# Side-chain replacements in a minibinder against an actinomycete helix-turn-helix protein

A surface that mixes hydrophobic and charged groups poses a double problem: a binder must cover the former without leaving the latter stripped of water and unpaired. The largely helical site considered here, on a helix-turn-helix DNA binding domain protein from Actinomycetes, was of this kind.

The target sequence was: MSEEFTTAVVERCRWARAHNQGHPLPSWSTAEQVAVALVLRDTDHLAAMGYTVEQAADRVCAETQLSAFGLTGWLNDTRAAVRDGEPG

The starting 78-residue minibinder was: SQEELKEKLVTLKKELKPVLEKFVAKQKAGAPQEELDALADEGNRYGKAVIEVGFVTPDSPEIEKEMAEVKKVLKQIN

Folding the sequences together gives this model.
Amino acid sequence: MSEEFTTAVVERCRWARAHNQGHPLPSWSTAEQVAVALVLRDTDHLAAMGYTVEQAADRVCAETQLSAFGLTGWLNDTRAAVRDGEPG
Amino acid sequence: SQEELKEKLVTLKKELKPVLEKFVAKQKAGAPQEELDALADEGNRYGKAVIEVGFVTPDSPEIEKEMAEVKKVLKQIN
């Protein structure tokens, strides 16, 4: 599992929520954009990129070398990390 | 709708059970890794379906319980 990628995704999710209404930036890598959109459930951004949820999951699995089952855990942990880092 | 999501999860659980049973039987029989990998790939489709349900699922204890049951079966294949 790529710890650096996960850390980047958490940071980008927090930034997108704070500064871009929960949307990733188009200037980020494809892997980062789809991962952030999966975590934040940004249906519109995935559609704009031409990705289904399944295609986005496949892309992040390739990036992290996780199985789809492993990605379910990764998404759960990453979403929790993004929520825990938000000021209440 | 929650009913549609619950029906999808129940269906996934039902379809996944024979995949798990085959995987366990072949693993015990010492089947080649290639055969185990093929069954894991079949099970992996259900992991994607869980991701899809989780993408749209509202906070619902009933749905979360059904998802946890599907994930339990997937864990045994992975």

All structures were computed, and every statement about binding rests on a prediction rather than a measurement. Each variant was built on the current lead, initially the starting design, and its replacements, all in the binder, were kept only if it ranked better.

## Asp41 to Lys, Lys48 to Arg, Gly54 to Ala

In binder helix 2, Lys48 formed a salt bridge with target Asp58, the Gly54 backbone hydrogen-bonded to target Arg41, and Asp41 had no persistent contact. The variant ranked far worse. It could not be placed reliably on the target, leaving the cause unresolved, although alanine may have disfavored a backbone conformation open to glycine.

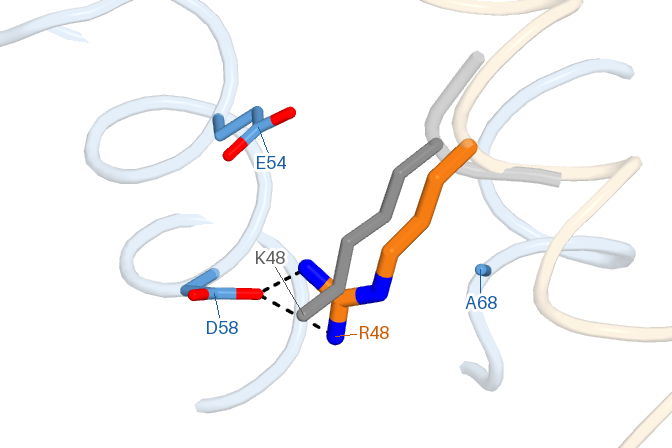
Lys48 to Arg near target Glu54, Asp58 and Ala68, with the old side chain gray, the new one orange and target residues blue. Throughout, dashed lines are the polar contacts of just the one model drawn; only those that persist from model to model count as bonds in the text.

## Pro18 to Ala, Gly47 to Ala, Glu52 to Arg

Pro18 lay off the interface, Gly47 grazed target Ala68, Phe69 and Thr72, and Glu52 sat near the like-charged target Glu54. The replacements were predicted to be strongly beneficial, and this variant became the current lead.

Ala47 packed against target Ala68 and Phe69, while Arg52 brushed target Val53 and Glu54. Binder Leu20 and Asn44 gained contact with target Phe69 as Lys75 lost it, and binder Asp59 paired with target Arg41. Filling a small gap and relieving repulsion probably helped, though neither effect was isolated.

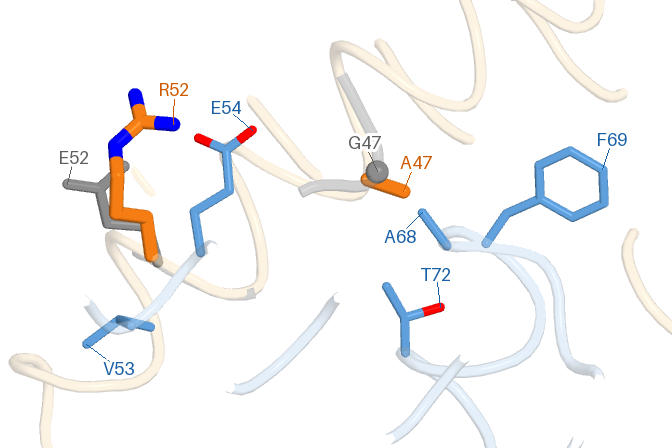
Gly47 to Ala and Glu52 to Arg beside target Val53, Glu54, Ala68, Phe69 and Thr72.

## Thr11 to Ser, Glu66 to Gln, Glu69 to Lys

None of these binder residues touched the target consistently. The variant ranked worse. Its new side chains also lay off the interface, so contacts did not explain the result.

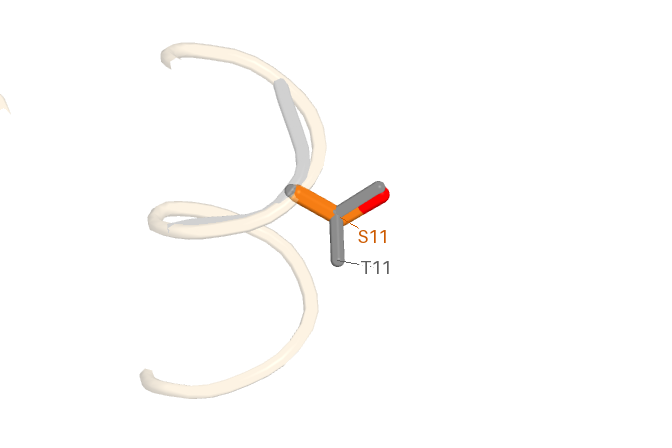
Thr11 to Ser, with no target residue near enough to draw.

## Phe23 to Leu, Asp37 to Asn, Ile77 to Val

Phe23 in helix 1, Asp37 in helix 2 and Ile77 near the binder's C terminus all lacked lasting target contacts. Ranking far better, this variant took over as the current lead.

Val77 rested against target Phe69, Leu23 grazed it, and binder Asn44 gained a hydrogen bond to its backbone. Asn37 made no contact, and binder Glu64 lost a hydrogen bond to target Asn76. The smaller hydrophobic side chains may have let the binder settle around the target's aromatic ring.

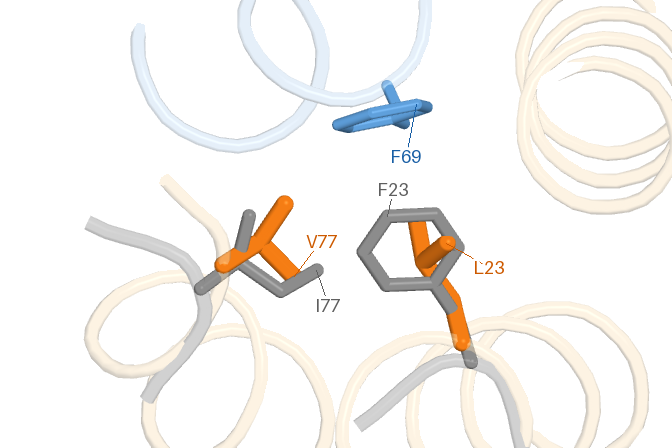
Ile77 to Val and Phe23 to Leu around target Phe69.

## Thr11 to Val, Val53 to Leu, Met67 to Leu

Of these, only Met67 in helix 3 engaged the target, at Thr72 and Asn76. The set was predicted to be strongly deleterious. Leu67 kept both contacts and added target Gly73, but binder Asn44 lost its hydrogen bonds to the backbone of target Ala68 and Phe69, which may have outweighed the gain.

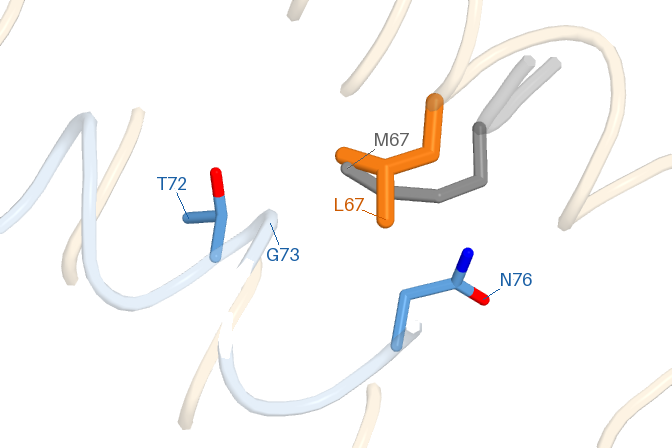
Met67 to Leu beside target Thr72, Gly73 and Asn76.

## Leu20 to Tyr, Thr57 to Ile, Glu64 to His

Leu20 lay against target Phe69, loop residue Thr57 grazed target Arg41, and Glu64 had no regular partner. The variant ranked far worse. Tyr20 retained the ring contact, the Ile57 backbone bonded to target Arg41, and His64 met target Asn76. These gains apparently could not offset losing both hydrogen bonds of binder Asn44.

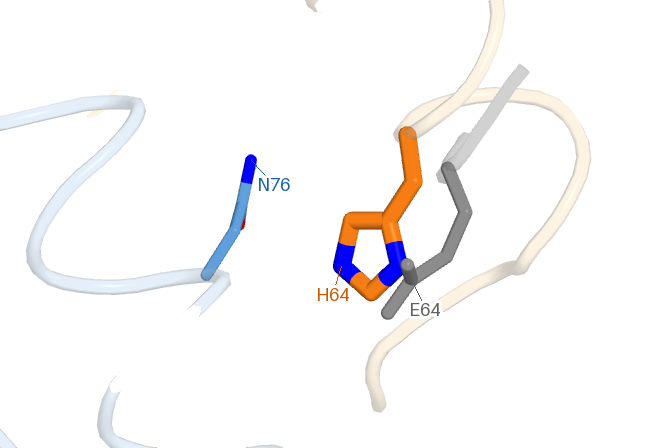
Glu64 to His near target Asn76, with the old binder laid onto the new pose.

## Leu20 to Phe, Asp59 to Glu, Lys71 to His

Leu20 touched target Phe69, Asp59 bridged target Arg41 and Arg83, and Lys71 bonded to target Asn76 and Asp77. A strongly deleterious effect was predicted. Phe20 still met target Phe69, and His71 target Asn76, but the salt bridges at both charged positions vanished, as did the hydrogen bonds of binder Asn44. Glutamate was perhaps too long, and histidine is mostly uncharged.

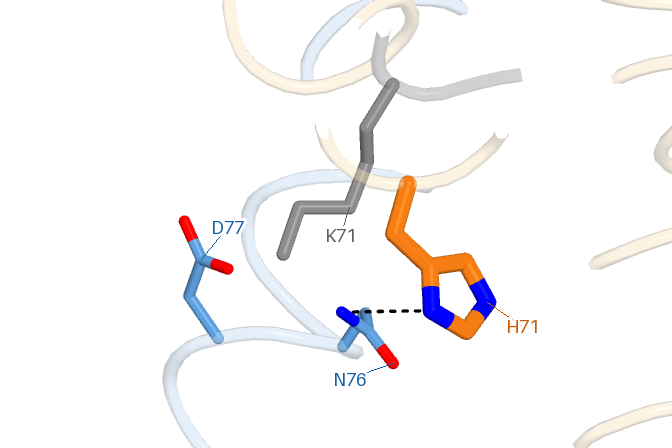
Lys71 to His beside target Asn76 and Asp77.

## Ile51 to Val, Arg52 to Glu, Glu64 to Leu

Ile51 nestled among target Ala57, Leu71, Thr72 and Leu75, Arg52 by now paired with target Glu54, and Glu64 was unengaged. This combination ranked far worse. Val51 reached only target Leu71 and Leu75, Glu52 faced a like charge, and Leu64 skimmed target Asn76 and Arg83. Looser packing, repulsion and the lost hydrogen bonds of binder Asn44 could each have contributed.

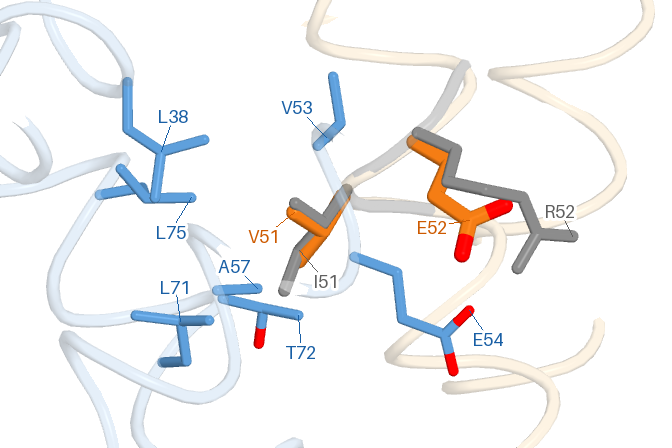
Ile51 to Val and Arg52 to Glu among target Glu54, Ala57, Leu71, Thr72 and Leu75.

## Thr57 to Trp, Asp59 to Gly, Leu74 to Pro

Thr57 brushed target Arg41, Asp59 paired with target Arg41 and Arg83, and Leu74 leaned on target Phe69. The replacements were predicted to be highly deleterious. Trp57 added no contact, Gly59 lost the salt bridges, and Pro74 scarcely reached the ring. Proline may also have distorted helix 3, since binder Val77 left target Phe69.

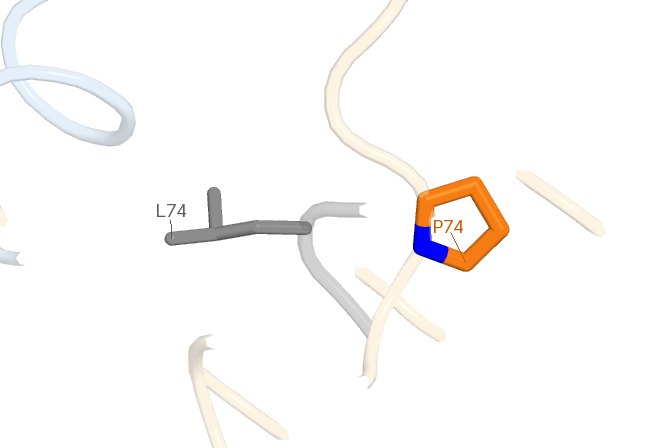
Leu74 to Pro, with the old binder laid onto the new pose and no target residue near enough to draw.

## Leu20 to Asp, Asn44 to Met, Leu74 to Gln

All three original residues contacted target Phe69, and Asn44 also bonded to the target backbone. The variant ranked far worse. In a shifted pose, Met44 met target Cys61 and Ala68, Asp20 lay against the ring, and Gln74 disengaged. Methionine cannot reproduce the amide's hydrogen bonds, and a carboxylate probably suited the hydrophobic ring poorly.

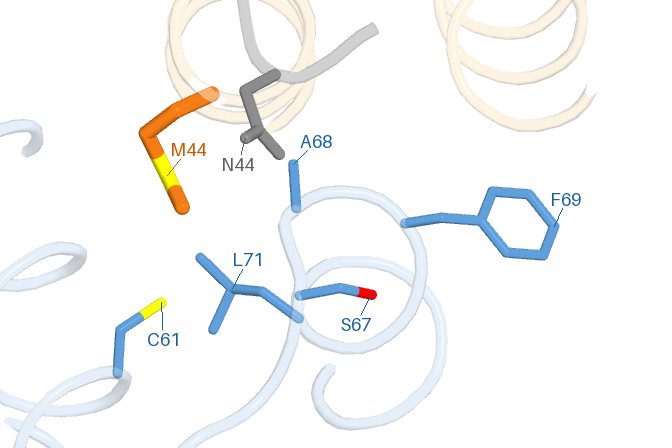
Asn44 to Met near target Cys61, Ala68 and Phe69.

## Ala47 to Leu, Phe55 to Gly, Met67 to Val

Phe55 sat among target Leu38, Arg41, Thr43, Leu46 and Val53. Ala47 touched target Ala68 and Phe69, and Met67 target Thr72 and Asn76. The prediction was strongly deleterious, and no dependable pose emerged. Removing the binder's ring plausibly emptied a pocket, while Leu47 may have crowded a tight space.

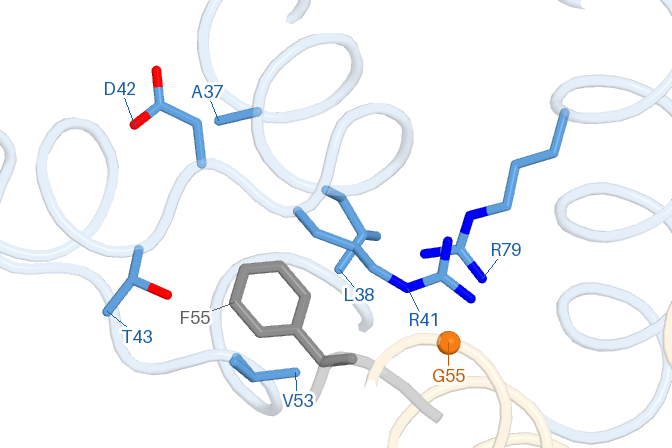
Phe55 to Gly near target Leu38, Arg41, Thr43 and Val53, with the variant laid onto the earlier pose.

## Lys48 to Asn, Val50 to Leu, Thr57 to Glu

Lys48 bridged target Glu54 and Asp58, Val50 contacted target Thr72, and Thr57 grazed target Arg41. This variant ranked far worse and could not be positioned with confidence. Losing the positive charge beside two carboxylates was one possible cause.

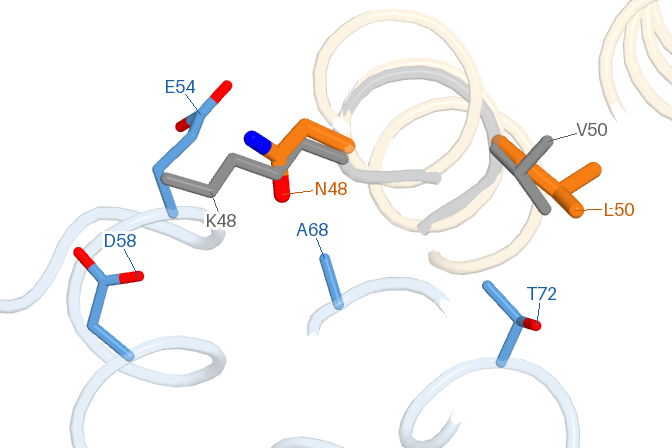
Lys48 to Asn and Val50 to Leu near target Glu54, Asp58, Ala68 and Thr72.

## Val10 to Ile, Leu23 to Tyr, Met67 to Phe

Val10 lay off the interface, Leu23 skimmed target Phe69, and Met67 covered target Thr72 and Asn76. Together the replacements were predicted to be strongly deleterious. Ile10 and Tyr23 made no lasting contact, Phe67 added target Gly73, and binder Asn44 lost its hydrogen bonds. The extra bulk may have unseated helix 2.

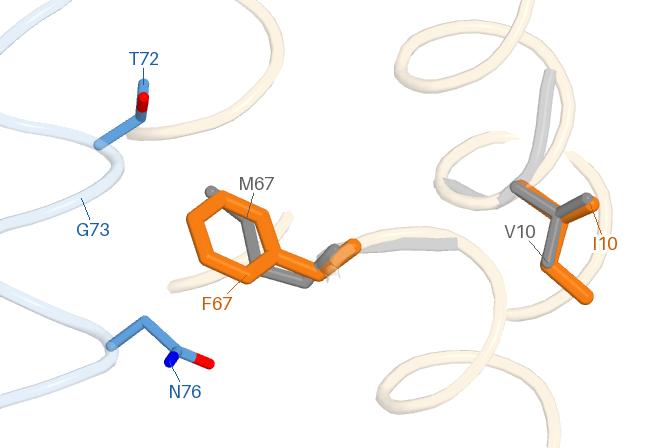
Met67 to Phe and Val10 to Ile, with target Thr72, Gly73 and Asn76.

## Gly43 to Val, Asn44 to Phe, Glu64 to Ala

Gly43 lightly touched target Phe69, Asn44 bonded to target Ala68 and Phe69, and Glu64 had no steady partner. The result ranked far worse. Val43 made no contact, Ala64 grazed target Asn76, and Phe44 met target Phe69 without hydrogen bonding. Binder Lys48 also lost its salt bridges, suggesting that the larger residues displaced the helix.

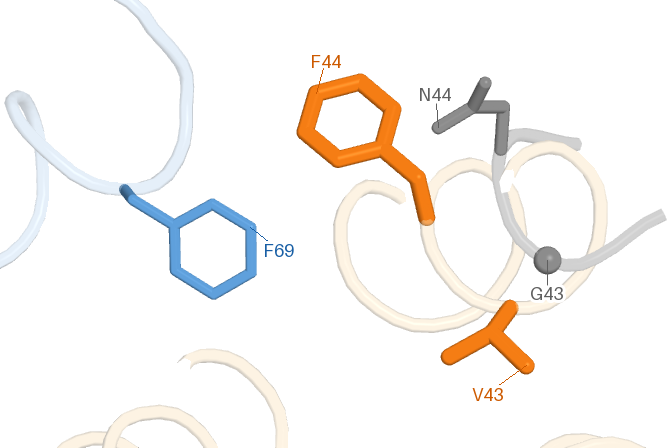
Asn44 to Phe and Gly43 to Val near target Phe69, with the old binder laid onto the new pose.

## Lys22 to Glu, Glu64 to Gln, Val77 to Ile

Only Val77 had a consistent partner, target Phe69. The set was predicted to be highly deleterious. Glu22 and Ile77 made no lasting contact, Gln64 brushed target Asn76, and binder Asn44 lost its hydrogen bonds. This supported a preference for valine at binder position 77 without isolating it.

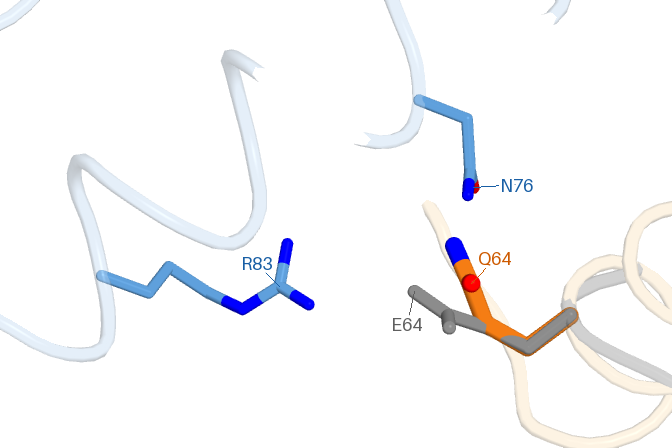
Glu64 to Gln near target Asn76 and Arg83.

## Ala40 to Ile, Ile51 to Trp, Phe55 to His

Ala40 grazed target Phe69, while Ile51 and Phe55 occupied the patches around target Leu71 and Leu38, respectively. The variant ranked far worse, with no reliable pose. Tryptophan was perhaps too large, and histidine too polar, for these mostly hydrophobic surfaces.

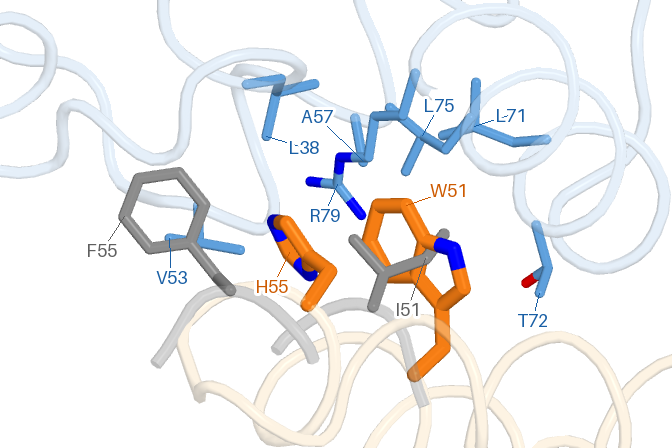
Ile51 to Trp and Phe55 to His among target Leu38, Val53, Ala57, Leu71 and Leu75.

## Leu23 to Lys, Lys48 to Leu, Asp59 to Asn

Leu23 brushed target Phe69, Lys48 paired with target Glu54 and Asp58, and Asp59 with target Arg41 and Arg83. These replacements were predicted to be strongly deleterious. Leu48 kept only target Ala68, Lys23 and Asn59 had no steady partners, and binder Asn44 lost its bond to target Ala68. Removing both sets of salt bridges probably contributed.

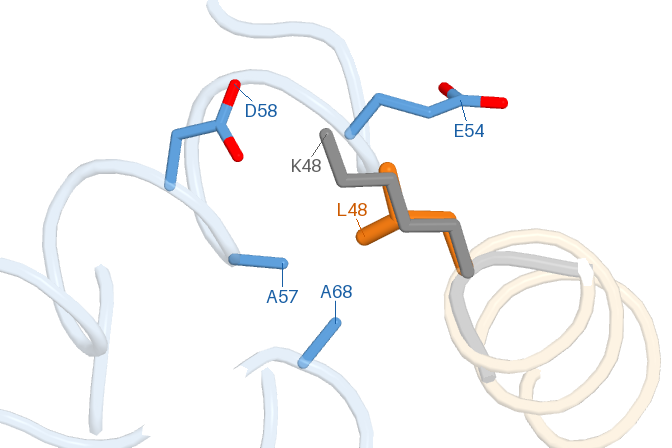
Lys48 to Leu beside target Glu54, Ala57, Asp58 and Ala68.

## The resulting design

The best design came from the fourth variant and ranked far better than the start. It carried Pro18 to Ala, Phe23 to Leu, Asp37 to Asn, Gly47 to Ala, Glu52 to Arg and Ile77 to Val.

Its sequence was: SQEELKEKLVTLKKELKAVLEKLVAKQKAGAPQEELNALADEGNRYAKAVIRVGFVTPDSPEIEKEMAEVKKVLKQVN

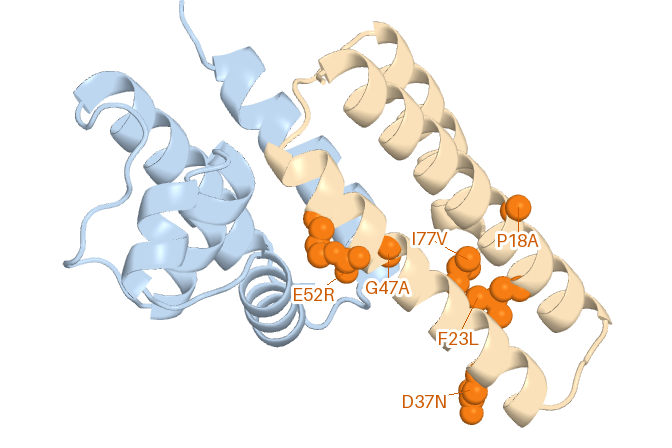
The final complex, with the target pale blue, the binder pale orange and side chains that differ from the start as orange spheres.

## What the target asks of a binder

Because replacements came in groups, individual preferences remained inferences. The predictions favored a hydrophobic center on binder helix 2, with Val50 against target Thr72, branched Ile51 against target Leu71 and Leu75, and aromatic Phe55 beside target Leu38. They also favored surrounding target Phe69 with the binder's aliphatic Leu20, Ala47, Leu74 and Val77, while the amide of binder Asn44 bonded to the target backbone there.

Around this center, the favored charges were complementary: binder Lys48 and Arg52 toward the acidic patch of target Glu54 and Asp58, binder Asp59 toward target Arg41 and Arg83, and binder Lys71 toward target Asp77. The predictions argued for keeping binder Gly54 and Met67, and against neutralizing or reversing those charges, crowding positions 47 and 51, or placing proline at 74. Above all, added peripheral contacts never improved the ranking when binder Asn44 lost its hydrogen bonds.